# Nanobody design against a CRM domain-containing protein

The target is a CRM domain-containing protein from Piscirickettsiaceae.

Target sequence: MSQSKKLSKNQIKFLKGIAHGLNPIIIIGANGVTESLMEELEKTLEHHELLKIKMASAERSDRKEIIDYILQNTGAQLVQSIGKTVVIFRQSEESELQLPK

Starting nanobody, numbered sequentially along the chain: QVQLQESGGGLVQAGGSLRLSCAASGSTFRILGMGWYRQAPGKQREFVAISYVVRKEYAGSVKGRFTISRDNAKNTVYLQMNSLEPEDTAVYYCNVEQRGVEYWGQGTQVTVSA

This is the structural model for those sequences.
């Protein structure tokens, strides 16, 4: 399901560089985490591998719970979390992306 | 398939408290909602409380007295029931929602004596 190997500091820096130019692909609105959101996340991770999520919900404690649930249930790893924006990464089996050491 | 194990029911005097637990096991990936329903003798099963990832909902009759919480690492939902009244007497059923499918526990009896 997911990679067990943690991303290195260099790999995270590399991914943050790519993510800087990304717009949020997925927006989590007032309904929060739903089954349709999780289906969309799975498809998007498989296709894009690196994606930016905007959590429109305002409360800080809610954001942590949302992030933790997503990471636990997709096997993605956290690249960046700033305010209401989070970047996650899960490399696909067909990935052409070469991660640095 | 999700298996549910309820516990914590029993007999308590009015004004007392009980804490129900329900642990989910088996294929627990992407469990979204975990909650409780209850059924008193001769009545329809009624909603009590449910916890989603961040949102919680309560039936009006228990709001302020019951608190739902969950431990996602253990796939366990809890119902803290305070200020119990005889009208709370019922079989309490755990309800879990996974990918649009509902699973139910066998129920645990709660009896509140006057």
């Amino acid at each position: 399901m997911s990679q067990s190997k943690k991303l290195s500091k260099n790999q995270i820096k590399f991914l943050k560089g790519i993510a800087h130019g990304l717009n949020p692909i997925i927006i989590i609105g007032a309904n929060g985490v739903t089954e349709s959101l999780m289906e969309e996340l799975e498809k998007t991770l498989e296709h894009h591998e690196l994606l930016k999520i905007k959590m429109a919900s305002a409360e800080r404690s809610d954001r942590k719970e949302i992030i933790d649930y997503i990471l636990q249930n997709t096997g993605a790893q956290l690249v960046q979390s700033i305010g209401k924006t989070v970047v996650i990464f899960r490399q696909s089996e067909e990935s052409e992306l070469q991660l640095p050491k | 398939q999700v298996q549910l194990q309820e516990s914590g029911g029993g007999l308590v005097q009015a004004g007392g408290s009980l804490r129900l637990s329900c642990a989910a096991s088996g294929s627990t990936f992407r469990i979204l909602g975990m909650g409780w329903y209850r059924q008193a003798p001769g009545k329809q099963r009624e909603f009590v409380a449910i916890s989603y990832v961040v949102r919680k909902e309560y039936a009006g009759s228990v709001k302020g007295r019951f608190t739902i919480s969950r431990d996602n690492a253990k796939n366990t939902v809890y119902l803290q029931m305070n200020s119990l009244e005889p009208e709370d007497t019922a079989v309490y059923y755990c309800n879990v929602e996974q990918r649009g499918v509902e699973y139910w526990g066998q129920g645990t009896q709660v009896t509140v004596s006057a």

All structures and effects on binding described here come from computation, and none was measured in an experiment.

## The CDR3 and CDR1 loops

Is the predicted effect on affinity of replacing the nanobody's arginine 99 with valine positive, negative or null?

Result: Negative. This replacement in CDR3 trades a long, positively charged side chain for a short hydrophobic one. Neither version settles into a reliable position on the target, so contacts cannot explain the difference. The starting nanobody remains the parent, meaning the best design so far and the one from which the next mutant is made.

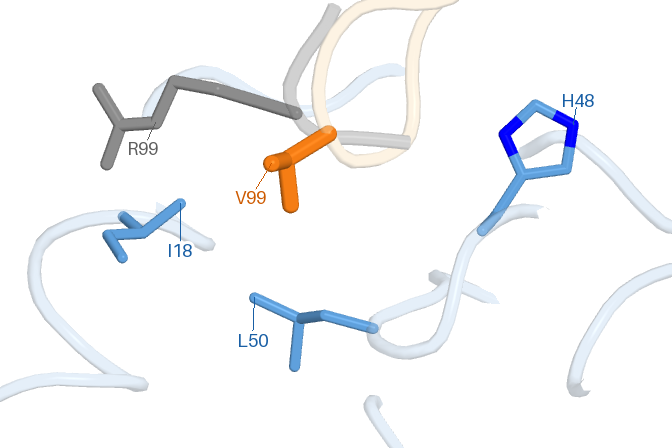
Arginine 99 to valine, with the old binder laid onto the new pose, the old side chain in gray, the new one in orange, and target residues Ile18, His48 and Leu50 in blue. The close-ups each come from a single predicted structure, whose polar contacts are dashed; only those that persist from model to model count as bonds in the text.

Is the arginine 30 to asparagine mutant predicted to bind more tightly than the parent?

Result: No, less tightly. Asparagine keeps this CDR1 position polar but gives up arginine's charge and reach. The placement on the target is uncertain both before and after, so the loss cannot be traced to a particular interaction. Arg30 stays.

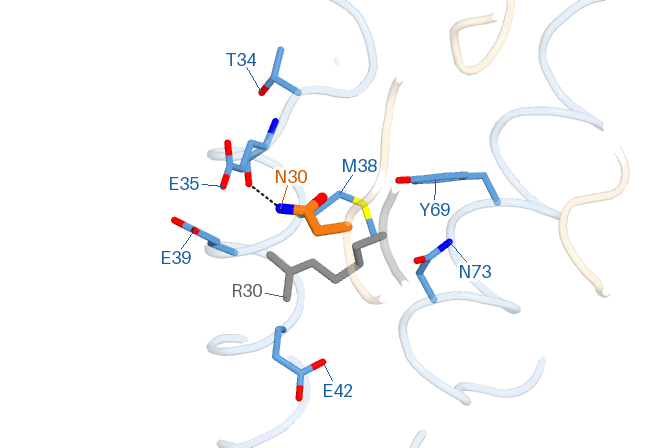
Arginine 30 to asparagine, shown with target residues including Glu35, Met38, Tyr69 and Asn73.

In the model, does phenylalanine 29 to serine tighten or loosen the complex?

Result: It tightens the complex. The nanobody now takes up a defined position, with Ser29 of CDR1 just brushing the target's Asn73. So light a contact is unlikely to be the whole explanation, and removing the bulky aromatic ring may instead let the loop settle against the target. This mutant becomes the parent.

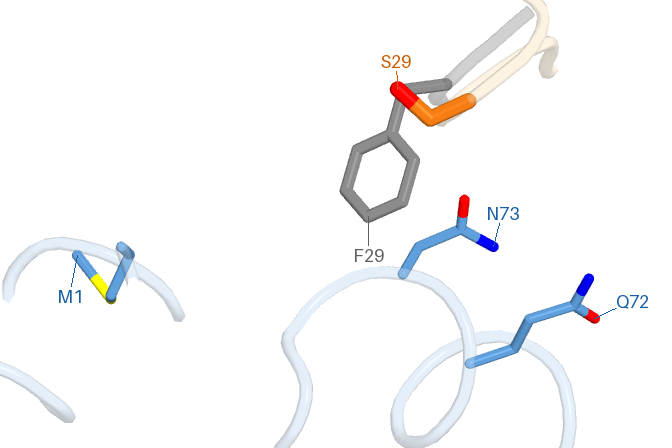
Phenylalanine 29 to serine, shown with target residues Met1, Gln72 and Asn73.

Does arginine 30 to serine compromise predicted binding?

Result: Yes, severely. In the parent, Arg30 of CDR1 forms a salt bridge with the target's Glu35, packs against Met38 and Asn73, and makes a backbone hydrogen bond with Asn73. With serine, the model can no longer place the nanobody reliably. Arginine offers a charged tip for the glutamate and a long stem for packing, and losing both probably removes an anchor. The parent keeps Arg30.

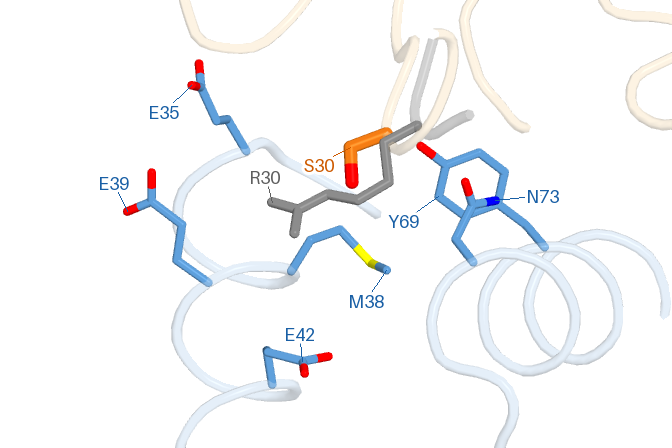
Arginine 30 to serine, shown with target residues including Glu35, Met38 and Asn73.

Does serine 29 to asparagine have a positive, negative or null effect on computed affinity?

Result: Essentially null. Where Ser29 only grazes the target's Asn73, the longer asparagine hydrogen-bonds to both its backbone and its side chain. These bonds bring no clear advantage, perhaps because polar groups must give up bonds to water in order to make them. Either small polar residue seems acceptable at this CDR1 position, and Ser29 is retained.

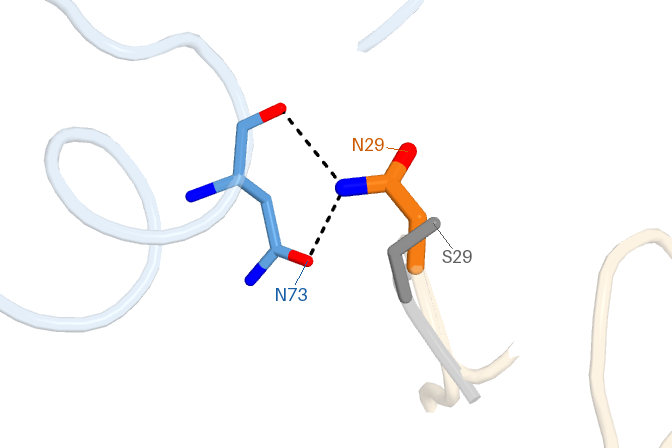
Serine 29 to asparagine, shown with the target's Asn73.

## The CDR2 and CDR3 loops

Is the valine 54 to tyrosine mutant expected to hold the target more tightly than the parent does?

Result: No, far less tightly. Val54 in CDR2 rests against Asp62 and Glu65 on a helix of the target. With tyrosine there, no dependable binding arrangement emerges. A likely reading is that the large ring does not fit where the compact valine sits. The parent is unchanged.

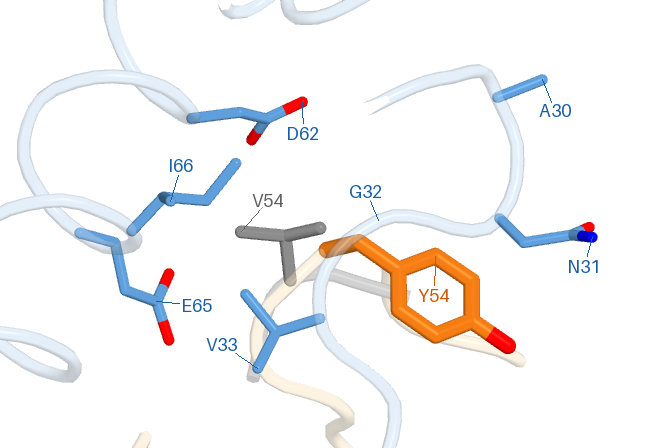
Valine 54 to tyrosine, shown with target residues including Asp62, Glu65 and Ile66.

Does arginine 99 to lysine tighten or loosen the modelled complex?

Result: It loosens the complex. Arg99 in CDR3 makes only a glancing contact with the target's Glu35, yet the lysine mutant has no well-defined position on the target. Lysine preserves the positive charge, so charge alone does not seem sufficient. Since valine also fares worse, arginine's shape or its broad guanidinium group may matter, though the faint contact does not show how. Arg99 stays.

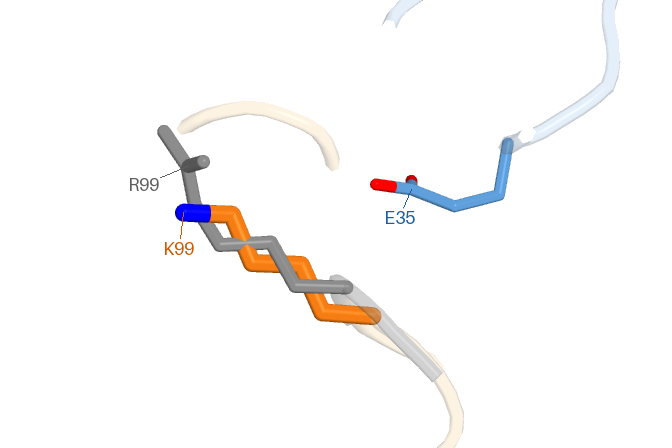
Arginine 99 to lysine, shown with the target's Glu35.

Is predicted binding compromised by valine 54 to leucine?

Result: Yes, badly. Valine's packing against the target's Asp62 and Glu65 gives way to an uncertain placement of the whole nanobody. Leucine is also hydrophobic, but it is longer and branches farther from the backbone. Together with the tyrosine mutant, this suggests that room at this CDR2 position is limited. The leucine is not kept.

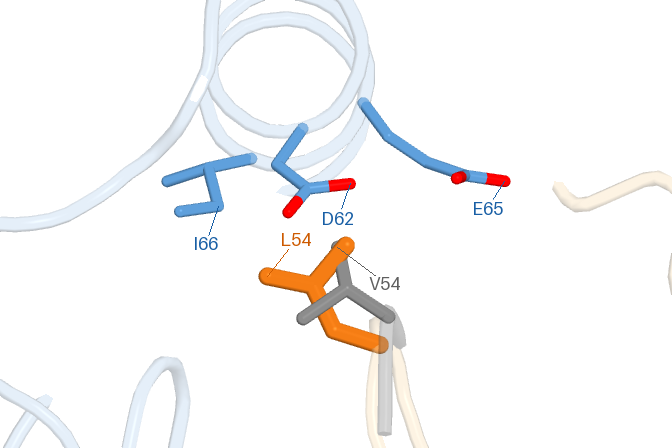
Valine 54 to leucine, shown with target residues Asp62, Glu65 and Ile66.

Is the effect of glutamate 97 to glutamine on predicted affinity positive, negative or null?

Result: Positive. Neither residue at this CDR3 position makes a lasting contact with the target, although elsewhere the nanobody's Val54 gains packing against the target's Ile66. The replacement removes a negative charge while keeping nearly the same shape. Because the binding site includes the acidic Glu35, Asp62 and Glu65, weaker long-range repulsion is a plausible cause, but no direct contact confirms it. The new parent carries Ser29 and Gln97.

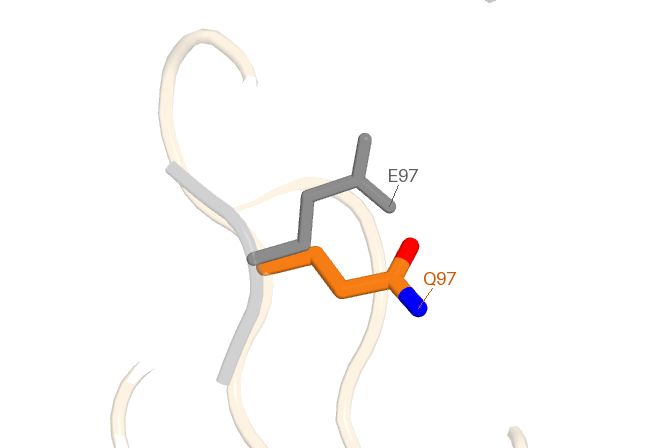
Glutamate 97 to glutamine, with no target residue close enough to be drawn.

In the model, does the valine 54 to isoleucine mutant bind more tightly than the parent?

Result: No, less tightly. Val54 now packs against the target's Asp62, Glu65 and Ile66, while isoleucine keeps Asp62 and Ile66 but loses Glu65. Isoleucine shares valine's branching next to the backbone, which may be why the complex stays defined here when it does not with leucine. Even so, the extra carbon appears to be unwelcome, and Val54 stays in the parent.

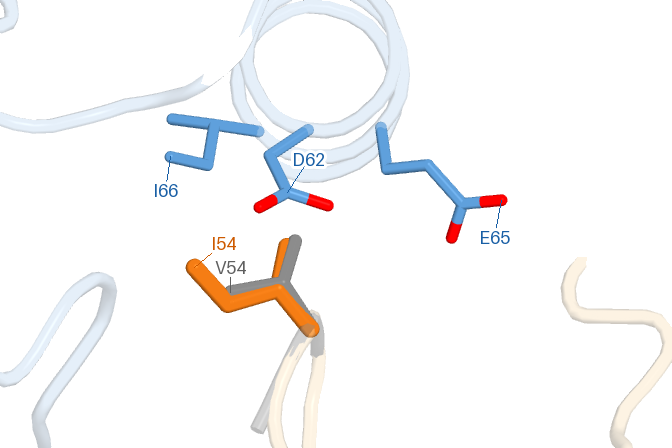
Valine 54 to isoleucine, shown with target residues Asp62, Glu65 and Ile66.

## The CDR1 and CDR2 loops

Is arginine 30 to isoleucine predicted to tighten or loosen the complex?

Result: It loosens the complex greatly. The parent's Arg30 pairs with the target's Glu35, lies against Met38 and Asn73, and makes a backbone hydrogen bond with Asn73. The isoleucine mutant cannot be positioned with confidence. A hydrophobic side chain could in principle suit Met38, but it cannot form the salt bridge. Asparagine, serine and isoleucine all fall short here, which points to a need for arginine's combination of length and charge. Arg30 is retained.

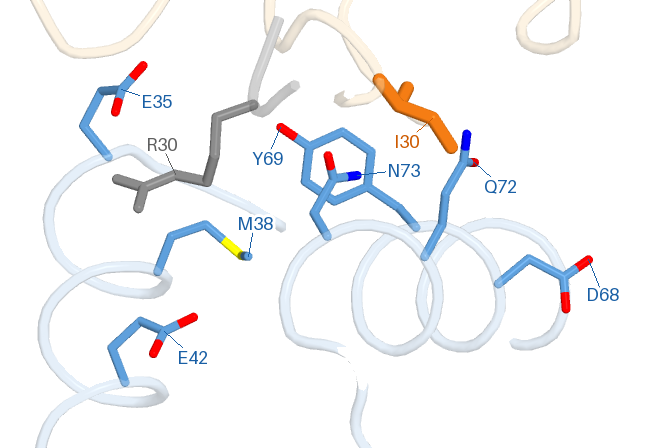
Arginine 30 to isoleucine, with the mutant laid onto the parent's pose and target residues including Glu35, Met38 and Asn73.

Does valine 54 to proline compromise binding in the model?

Result: It does not; it strengthens it greatly. Pro54 keeps valine's packing against the target's Asp62 and Ile66, though not Glu65. New bonds appear at other nanobody residues: Val53 forms a backbone-to-backbone hydrogen bond with the target's Val33, and Arg30 gains a backbone hydrogen bond with Tyr69.

Isoleucine touches the same target residues as proline and fares worse, so the benefit probably lies in proline's compact ring and its restraint on the backbone. These may hold CDR2 in a shape that seats both loops better. Pro54 joins Ser29 and Gln97 in the parent.

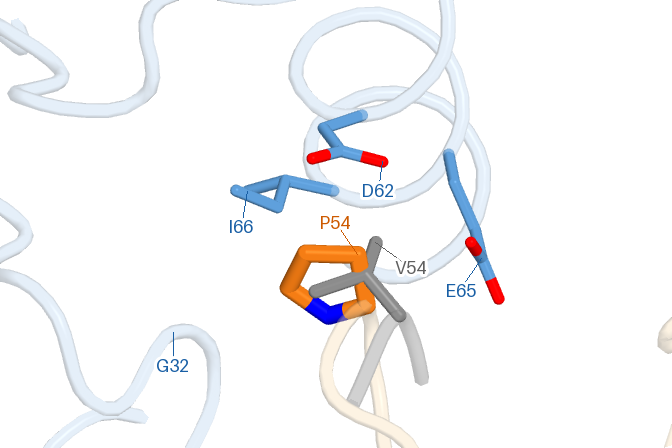
Valine 54 to proline, shown with target residues Gly32, Asp62, Glu65 and Ile66.

Is the computed effect of arginine 55 to aspartate on affinity positive, negative or null?

Result: Negative. Arg55 in CDR2 lightly touches Asn31 in a loop of the target, and aspartate is in similarly faint contact with Ala30 and Asn31. These contacts explain little. Reversing the charge may make the nanobody less compatible with the acidic site, in keeping with the gain from neutralizing its Glu97. Arg55 stays.

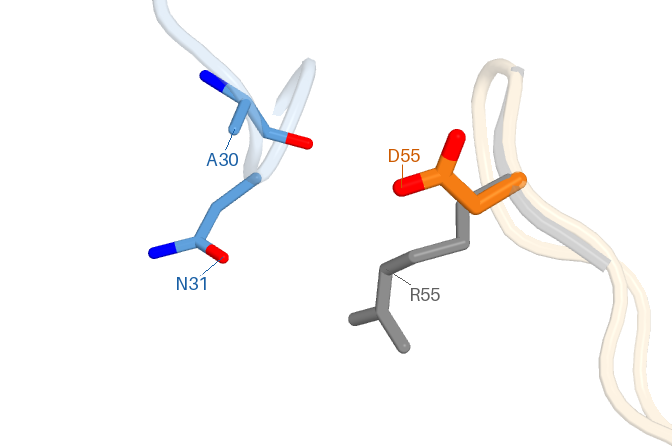
Arginine 55 to aspartate, shown with target residues Ala30 and Asn31.

Is the leucine 32 to aspartate mutant predicted to bind more tightly than the parent?

Result: No, less tightly. Leu32 in CDR1 packs against the target's Val33, Thr34, Glu35 and Tyr69. Aspartate gives up that packing and puts a negative charge close to Glu35, and the nanobody's Arg30 loses its backbone hydrogen bond with Tyr69. The nanobody's Arg99 exchanges its backbone hydrogen bond with Glu35 for packing and a salt bridge with the same residue. That new pairing apparently cannot offset the lost hydrophobic contact and the repulsion. The parent keeps Leu32.

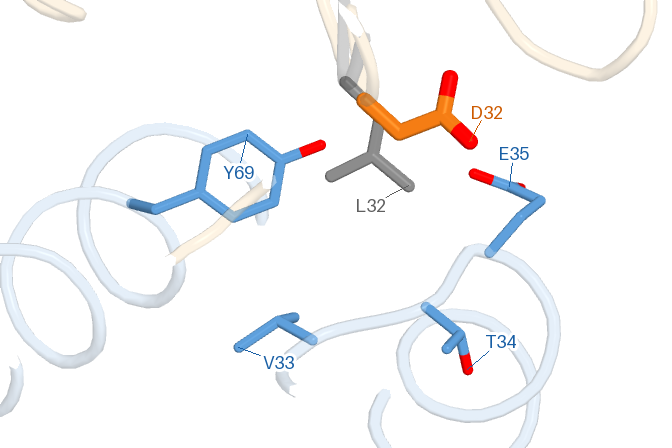
Leucine 32 to aspartate, shown with target residues Val33, Thr34, Glu35 and Tyr69.

In the computed complex, does valine 53 to glycine tighten or loosen the association?

Result: It loosens it sharply. Val53 in CDR2 packs against the target's Val33, Glu65, Ile66 and Tyr69, and its backbone hydrogen-bonds to that of Val33. The glycine mutant finds no reliable position. Glycine could still make a backbone bond, but it has no side chain to fill this largely hydrophobic patch, and its flexibility may unsettle the loop. Val53 stays.

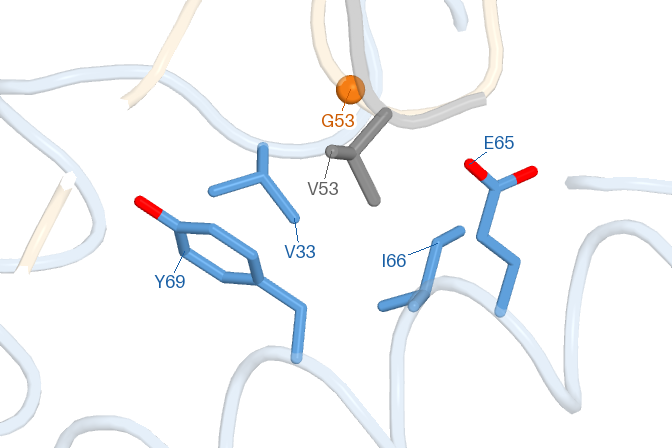
Valine 53 to glycine, with the mutant laid onto the parent's pose and target residues Val33, Glu65, Ile66 and Tyr69.

Does proline 54 to lysine compromise predicted binding?

Result: Yes, severely. Pro54 sits against the target's Asp62 and Ile66, whereas lysine leaves the nanobody's placement in doubt. A positive charge might seem well suited to the nearby Asp62 and Glu65, but lysine is long and releases the backbone restraint. As with the other large residues tried at this CDR2 position, fit seems to decide the matter. Pro54 is retained.

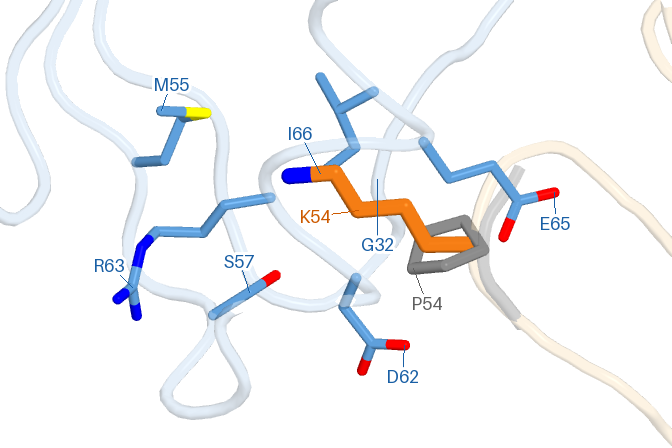
Proline 54 to lysine, with the mutant laid onto the parent's pose and target residues including Asp62, Glu65 and Ile66.

## The whole interface

The best design overall carries three replacements: phenylalanine 29 to serine, glutamate 97 to glutamine and valine 54 to proline. It is predicted to bind far better than the starting nanobody, although the modelled interface is only moderately certain.

Final nanobody: QVQLQESGGGLVQAGGSLRLSCAASGSTSRILGMGWYRQAPGKQREFVAISYVPRKEYAGSVKGRFTISRDNAKNTVYLQMNSLEPEDTAVYYCNVQQRGVEYWGQGTQVTVSA

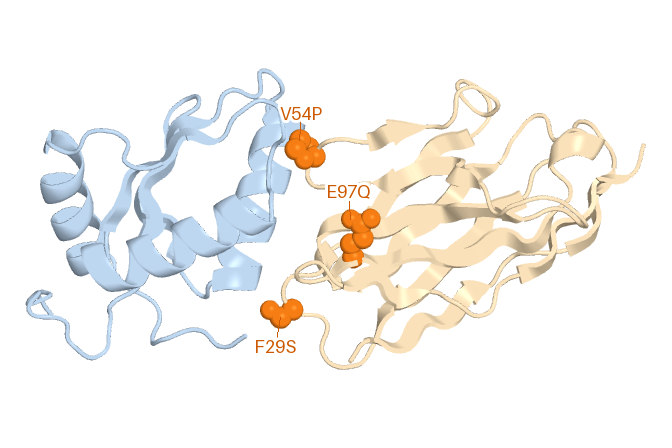
The whole final complex, with the target in pale blue, the nanobody in pale orange and the side chains that differ from the start as orange spheres.

What does this target want from a binder?

The predictions favor a binder that covers the hydrophobic patch formed by the target's Val33, Ile66 and Tyr69 while respecting the acidic residues around it. In CDR1, that means arginine at 30 to pair with the target's Glu35 and lie against Met38, and a hydrophobic residue such as leucine at 32. Position 29 suits a small polar side chain, and in the final design Ser29 hydrogen-bonds to the target's Asn73. In CDR2, the predictions favor valine at 53 for packing and a compact, rigid proline at 54.

Backbone hydrogen bonds complete the modelled interface, linking the nanobody's Arg30 to the target's Tyr69 and Asn73, Ile31 to Tyr69, Val53 to Val33, framework Asn72 to Gln72, and Arg99 to Glu35. Arginine is preferred to the alternatives tried at nanobody positions 55 and 99, and neutral glutamine to glutamate at 97.

The predictions disfavor phenylalanine at 29, short uncharged residues at 30, loss of the side chain at 53, side chains larger than valine at 54, and negative charge at 32, 55 or 97.